# Side-chain swaps in a minibinder against a bacterial 2'-5' RNA ligase family protein

The target is a bacterial 2'-5' RNA ligase family protein.

Target sequence: MKPKNITVLVMPVSVFPALQAFREAEMIKPTRILGPHVSILGPLAPGDVTESVIARLAEAVRPHRPICAVLPQFCVFPDVPVLYLSVYPVAPFEALREVALRVISDHQPTFEAPVFHLSLGLGFELRELPELMCRAHSQLDSLLPLETTLGELLLADRIDGVWHVRETFPLGQ

Starting binder sequence: MTLKEEIKKFLKENPLTEEEAEELIVDFLEFPGFPGDLESPFEKFLYEMVKKYPWEDIKKGIFEYLKQ

In silico complex, binder last:
């Protein structure tokens, strides 16, 4: 059975090859993942993002400046087996998410505050977490606090298990 | 209601194969910070279940049910 088709809006973090190498080792299906990124919105059905939505999204994100982000520390979600880097400041990411929600129009405003993050590993057993943290510190600690400028939003589709970038929206114009 | 009873009720109403459940679990774990964005009934079910039960017990119970 092929995985369902989905669409996401993400900001890529592609300047740090060690992040992707670590993610390829620690994510469940490494051959089918996007490169390192911070999610803004998704998963969505691909048909929910039409050409008119894309045009409106491009216009709506244009006044937003690139985000000067810091990813300072390893974190684990309390209820699910996901290791991640936290992301700060939160407000610019929230602003982009709010723009995306307004443009796509079908999303309800009654969601919990999002946790913006960069995933490093998922699907591990809880007993494996101490060793996973040791590998994370050994391989990545010298990069932290990770400082990067995120200057684009990507619309990406996973179709039949394969990711494709449908559109790129540069910020800071 | 017990964990096994909740899983049985959900999966009788929303049948899945083991392969489908595995794929949806990967998707669920890829979007942990945005629970309001989940669209599938199974991912929404998982989101509610992790509030009540440890993840490993939920996963074990699902696959025990699906293998019978």
């Amino acid at each position: 059975m092929k995985p369902k088709n989905i669409t996401v809006l993400v900001m890529p973090v592609s300047v740090f090859p060690a992040l992707q190498a670590f993610r390829e080792a620690e994510m469940i299906k490494p051959t089918r993942i996007l490169g390192p990124h911070v999610s803004i919105l998704g998963p969505l059905a691909p048909g929910d993002v039409t050409e008119s939505v894309i045009a409106r999204l491009a216009e709506a994100v244009r006044p937003h400046r690139p985000i000067c982000a810091v990813l300072p520390q390893f974190c684990v979600f309390p209820d699910v087996p996901v290791l991640y880097l936290s992301v700060y400041p939160v407000a610019p990411f929230e602003a982009l998410r709010e723009v995306a929600l307004r443009v796509i129009s079908d999303h309800q405003p009654t969601f919990e505050a999002p946790v913006f993050h960069l995933s490093l590993g998922l699907g591990f057993e809880l007993r494996e977490l101490p060793e996973l943290m040791c590998r994370a510190h050994s391989q990545l600690d010298s990069l932290l606090p990770l400082e990067t400028t995120l200057g684009e939003l990507l619309l990406a589709d996973r179709i039949d298990g394969v990711w494709h970038v449908r559109e790129t929206f540069p910020l800071g114009q | 209601m017990t964990l096994k009873e909740e899983i049985k009720k959900f999966l009788k109403e929303n049948p899945l194969t083991e392969e489908e459940a595995e794929e949806l679990i990967v998707d669920f774990l890829e979007f942990p910070g945005f629970p309001g964005d989940l669209e599938s009934p199974f991912e929404k079910f998982l989101y509610e279940m992790v509030k009540k039960y440890p993840w490993e017990d939920i996963k074990k119970g699902i696959f025990e049910y699906l293998k019978q």

All structures and effects on binding are computed predictions, plausible but not measured.

## The central loop and its flanking helices

Carrying Pro32Tyr and Glu43Leu, the binder is predicted to bind better than the starting design, its parent. In the binder's central loop, Pro32 lies against target Phe77, Val82 and His117, whereas Tyr32 meets Phe77 and Val80. In helix 3, Leu43 gives up a salt bridge to target Lys4 and makes no steady contact. An aromatic ring may suit the hydrophobic patch around Phe77, although neither swap is tested alone. This mutant becomes the parent.

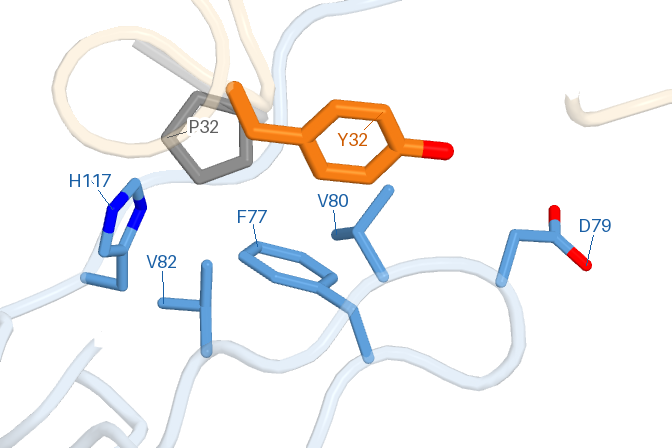
Pro32Tyr beside target Phe77, Val80, Val82 and His117, with the old side chain gray, the new one orange and target residues blue. Each close-up shows one of several predicted models, with close polar atoms joined by dashes; a bond that most other predictions lack is treated as absent in the text.

The Glu6Asp/Phe42Leu mutant, built from this parent, is modelled as neither a stronger nor a weaker binder. These positions, in binder helices 1 and 3, have no lasting target contact before or after, which probably explains why conservative swaps matter little. The parent stays.

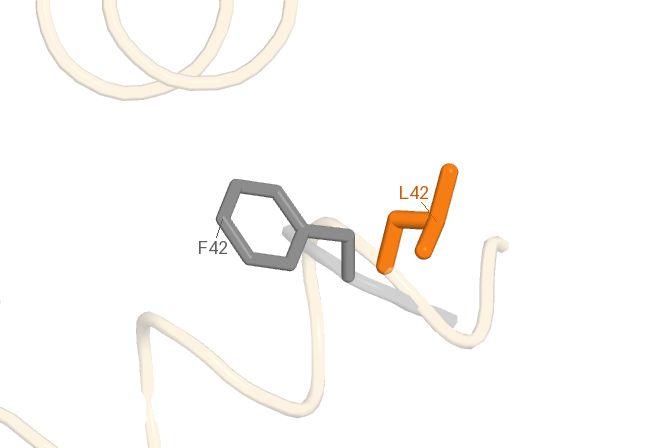
Phe42Leu, with no target residue near enough to be drawn.

Against the target, the Glu23Tyr/Tyr47Ala mutant is predicted to perform on par with the parent. In helix 2, Tyr23 keeps the contact with target Pro3 and adds Pro30. In helix 3, Ala47 trades a glancing contact with target Glu112 for one with Phe111. Binder Asp37 loses its salt bridge to target Arg97, so gains and losses may cancel. Neither swap is kept.

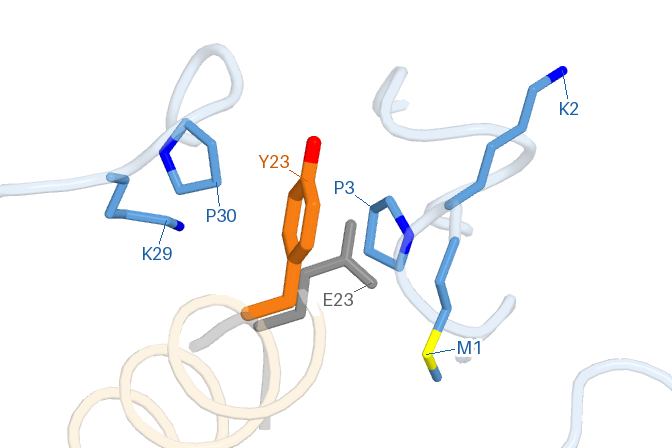
Glu23Tyr near target Pro3, Lys29 and Pro30.

The computed verdict on Gly36Asn with Leu38Asp is no change in binding, and the parent stands. In the loop, Asn36 grazes target Phe111, where glycine has no steady partner. Asp38 rests against target Pro43 as leucine does, suggesting that this contact does not require a hydrophobic side chain.

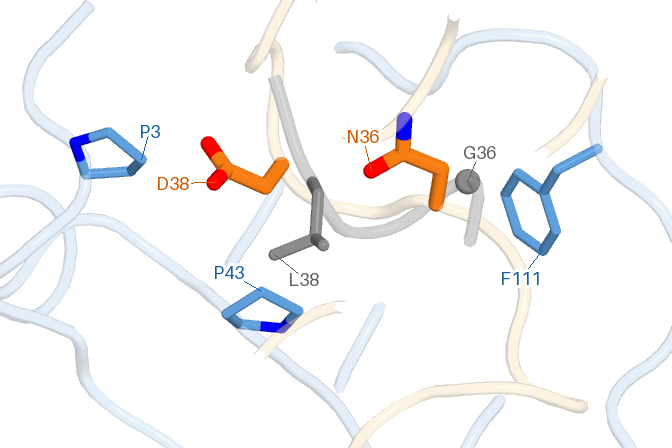
Gly36Asn and Leu38Asp with target Pro3, Pro43 and Phe111.

## Helix 2 and the surface around target Val80

In the Leu29Phe/Phe31Asp mutant, predicted binding is far weaker than in the parent. Phe29 retains leucine's contacts with target Val80, Pro81, Val82 and Leu122 and adds Gly123. Binder Phe31 sits against target Ile6, Val8, Gly42 and Pro43, of which Asp31 keeps only Pro43. Replacing a ring with a charge on this nonpolar surface is the likeliest cause, though crowding at position 29 may contribute. Both swaps are dropped.

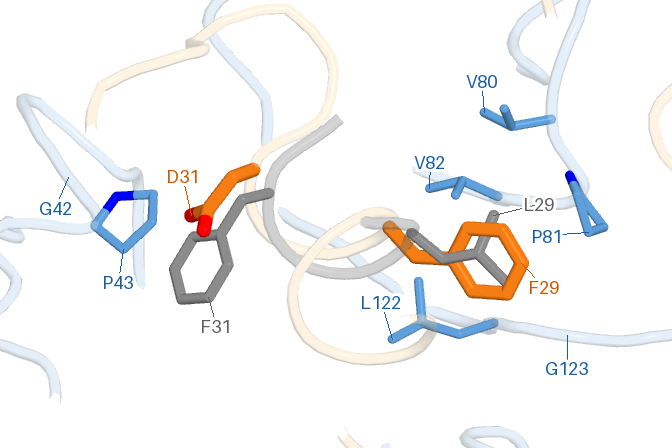
Leu29Phe and Phe31Asp among target Gly42, Pro43, Val80, Val82 and Leu122.

Carrying Glu19Asn and Val50Ile, the binder is essentially unchanged in predicted binding, so the parent remains. Position 19 in helix 2 has no stable partner in either form. In helix 3, the contact at position 50 shifts from target Asp79 to Val80, and the extra methyl group appears to be tolerated.

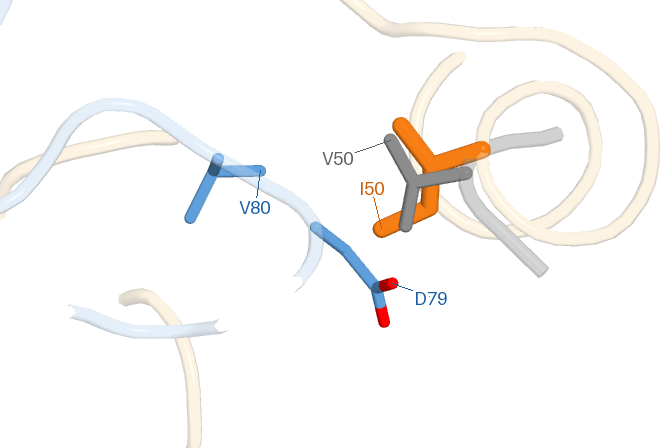
Val50Ile beside target Asp79 and Val80.

The Phe28Tyr/Tyr32Met mutant, built from the same parent, is modelled as the weaker binder and is set aside. Binder Phe28 leans on target Val80, which the more polar Tyr28 only brushes. Met32 still reaches target Phe77 and Val80 but has no ring. Either looser packing at 28 or lost aromatic character at 32 could be responsible.

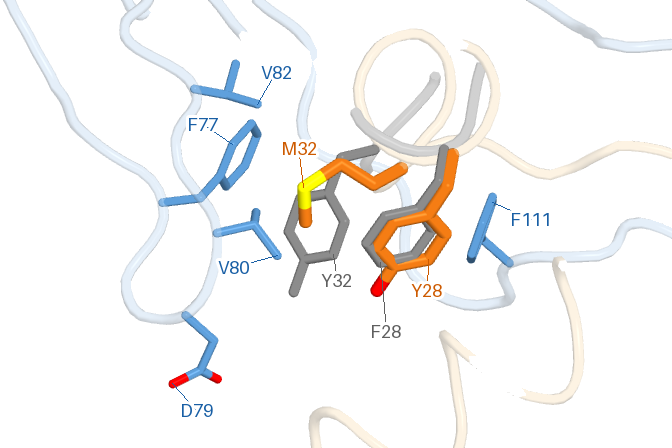
Phe28Tyr and Tyr32Met near target Phe77, Asp79 and Val80.

Against the target, the Thr17Arg/Glu19Asn mutant is expected to do about as well as the parent, which is retained. Neither position, at the approach to helix 2 and its start, engages the target steadily before or after. The shift toward positive charge therefore seems to matter little here.

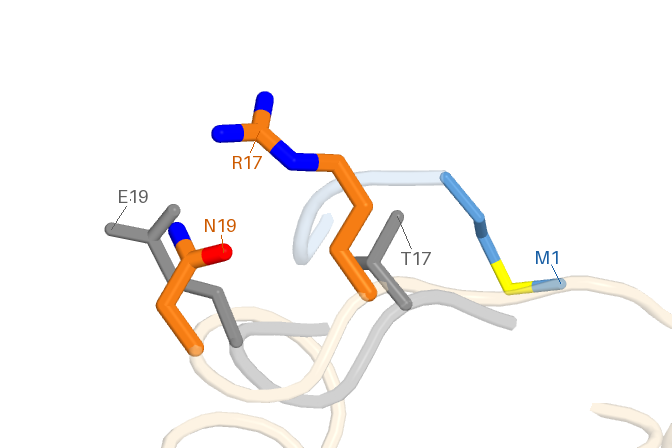
Thr17Arg and Glu19Asn with target Met1.

## The loop near target Pro43 and His107

For Asp37Ser with Tyr47Lys, the prediction is no change in binding. Binder Asp37 contacts target Gly42 and forms a salt bridge with Arg97. Ser37 instead touches target His107 and makes a backbone-to-backbone hydrogen bond with Pro43, which may compensate. Lys47, like tyrosine, only skims target Glu112, and the opposite charges bring no evident benefit. Neither swap is adopted.

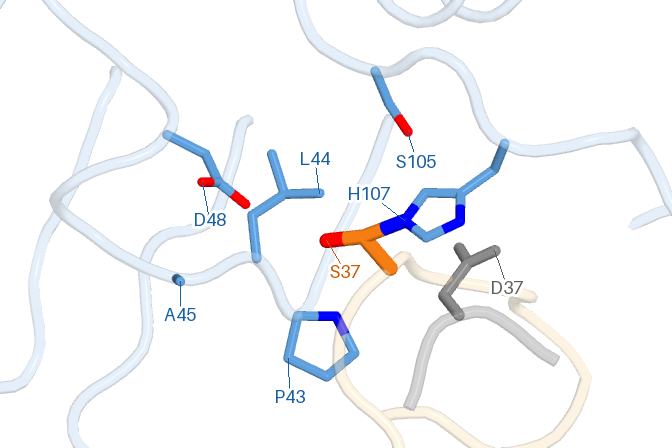
Asp37Ser near target Pro43 and His107, with the old binder superimposed on the new complex.

In the Leu38Met/Phe42Leu mutant, modelled binding is stronger than in the parent. The swapped residues' own contacts do not explain this: Met38 loses leucine's contact with target Pro43, and position 42 still has none. Nearby, however, binder Gly36 gains a backbone hydrogen bond to target Thr110, and binder Glu39 gains a hydrogen bond to target His107. The swaps may let the loop settle differently. Phe42Leu is neutral alongside Glu6Asp, which points toward Met38 or the combination without proving either. This mutant becomes the parent.

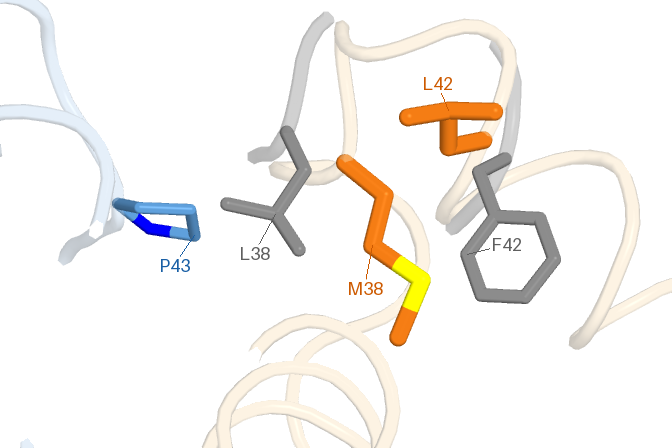
Leu38Met and Phe42Leu with target Pro43.

## Helix contacts and loop hydrogen bonds

Carrying Glu23Gln and Phe28His, the binder is predicted to be greatly impaired relative to the new parent. Position 23 moves from target Pro3 to Arg158, and His28 keeps only a marginal hold on target Val80. The bond from binder Gly36 to target Thr110 also disappears. As with Tyr28, a more polar ring may suit Val80 poorly, although both come with a second swap. The mutant is discarded.

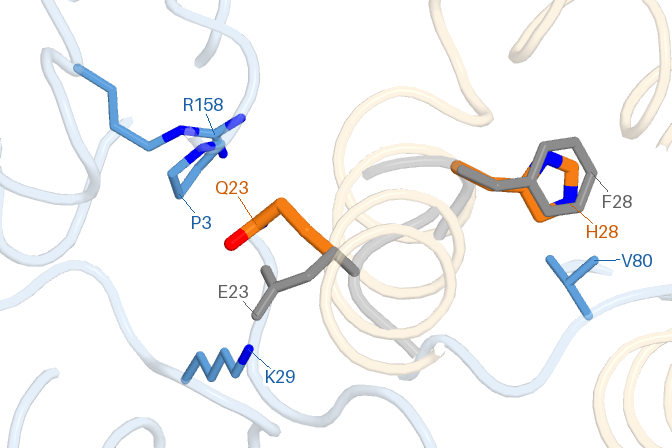
Glu23Gln and Phe28His with target Pro3, Lys29, Val80 and Arg158.

Built from the same parent, the Leu29Met/Glu39Asn mutant is computed to be the weaker binder and is not kept. Met29 holds target Val80 and Leu122 and adds Gly123, but loses Pro81 and Val82. Asn39 replaces the hydrogen bond to target His107 with faint contacts there and at Pro43 and Ala45. Branched leucine may fill its site better, and asparagine may be too short to bond with the histidine.

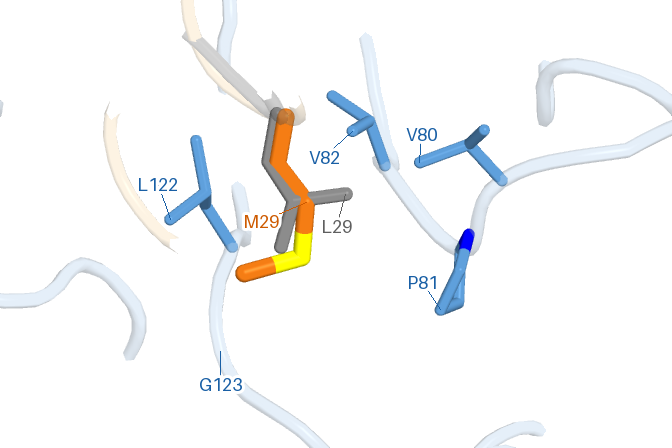
Leu29Met among target Val80, Pro81, Val82, Leu122 and Gly123.

Against the target, the Val26Tyr/Glu56Tyr mutant is predicted to perform worse than the parent. In helix 2, Tyr26 keeps target Ile28 and adds Lys29 and Leu122. In helix 4, Tyr56 removes a like-charge pairing with target Glu125, keeps the hydrogen bond to the Leu126 backbone, and adds contacts with Pro81 and Phe124. Yet binder Pro35 and Glu39 release target Glu112 and His107, respectively. The bulkier rings may shift the binder at the loop's expense, and the parent stays.

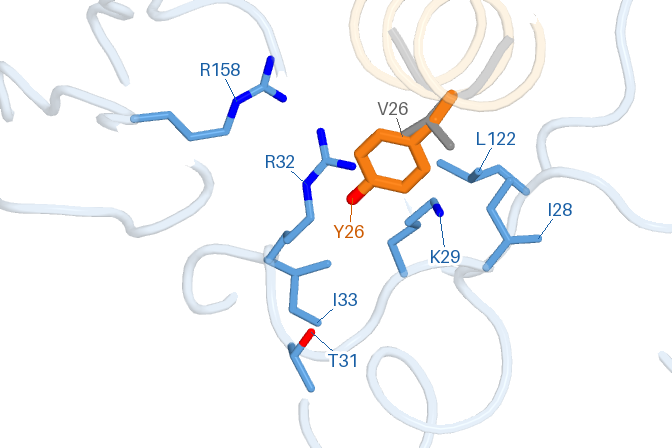
Val26Tyr near target Ile28, Lys29 and Leu122.

The computed verdict on Leu29Asn with Asp37Asn is a large loss of binding, and neither is carried forward. Asn29 retains target Val82 and Leu122 but not Val80 or Pro81. Asn37 still bonds with target His107 but loses the Arg97 salt bridge and the hydrogen bond to the Gly42 backbone. Because the earlier parent tolerates Ser37, a polar amide in the hydrophobic site at 29 is the stronger suspect.

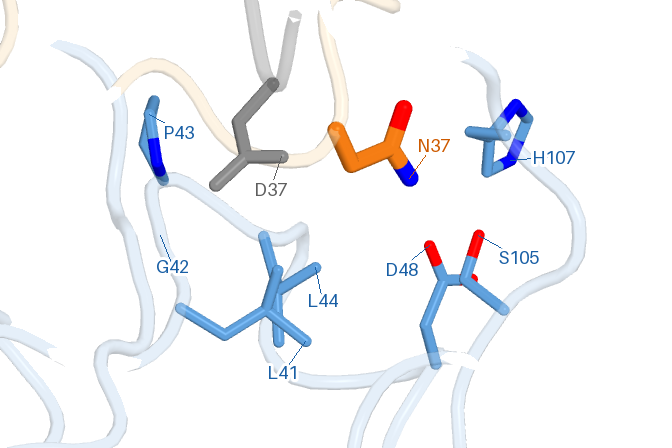
Asp37Asn near target Gly42, Pro43 and His107.

In the Gly36Met/Val50Ala mutant, binding is expected to be far weaker than in the parent. Met36 meets target Pro43 but loses glycine's backbone bond to Thr110, while binder Glu39 parts from target His107. The smaller Ala50 scarcely reaches target Asp79 and Val80, whereas valine rests on Asp79. Loop rearrangement and thinner packing may both contribute. Asn36 is tolerated in the earlier parent, which lacks the Thr110 bond, so any need for glycine may depend on loop shape. The parent stands.

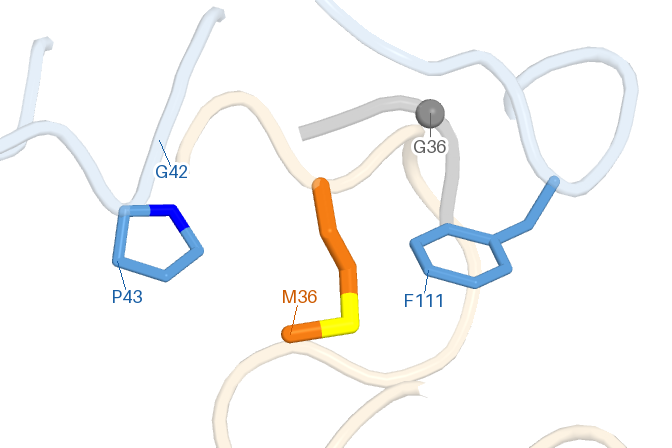
Gly36Met near target Gly42, Pro43 and Phe111, with the old binder superimposed on the new complex.

## The whole interface

The best design carries Pro32Tyr, Leu38Met, Phe42Leu and Glu43Leu. It is predicted to bind far better than the starting design, and its interface is modelled with confidence.

Final binder sequence: MTLKEEIKKFLKENPLTEEEAEELIVDFLEFYGFPGDMESPLLKFLYEMVKKYPWEDIKKGIFEYLKQ

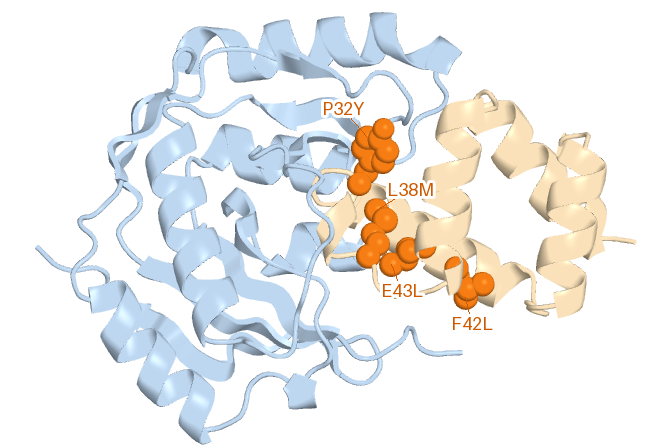
The final complex, with the target pale blue, the binder pale orange and side chains that differ from the start as orange spheres.

The predictions favor a hydrophobic core running from binder helix 2 into the loop, although paired swaps leave each individual preference an inference. Phe28 and Leu29 cover the patch around target Val80, and Phe31 meets target Ile6 and Val8. Tyr32 sets a ring against target Phe77 and, in the final model, hydrogen-bonds to Asp79. Binder Phe34, never swapped, lies against a broad surface that includes target Ile40, Pro114 and Phe116.

Beyond this core, the models favor a loop that can hydrogen-bond to the target, with Gly36 at target Thr110 and acidic Asp37 and Glu39 at target His107, though position 37 shows some latitude. Met38 and Leu42 may support that shape indirectly, and valine or isoleucine suits position 50. Binder positions 6, 17, 19 and 47 accept the swaps tried. The predictions argue against polar side chains at 28, 29 and 31, against replacing Leu29 even with phenylalanine or methionine, and against bulk that adds local contacts while loosening the loop.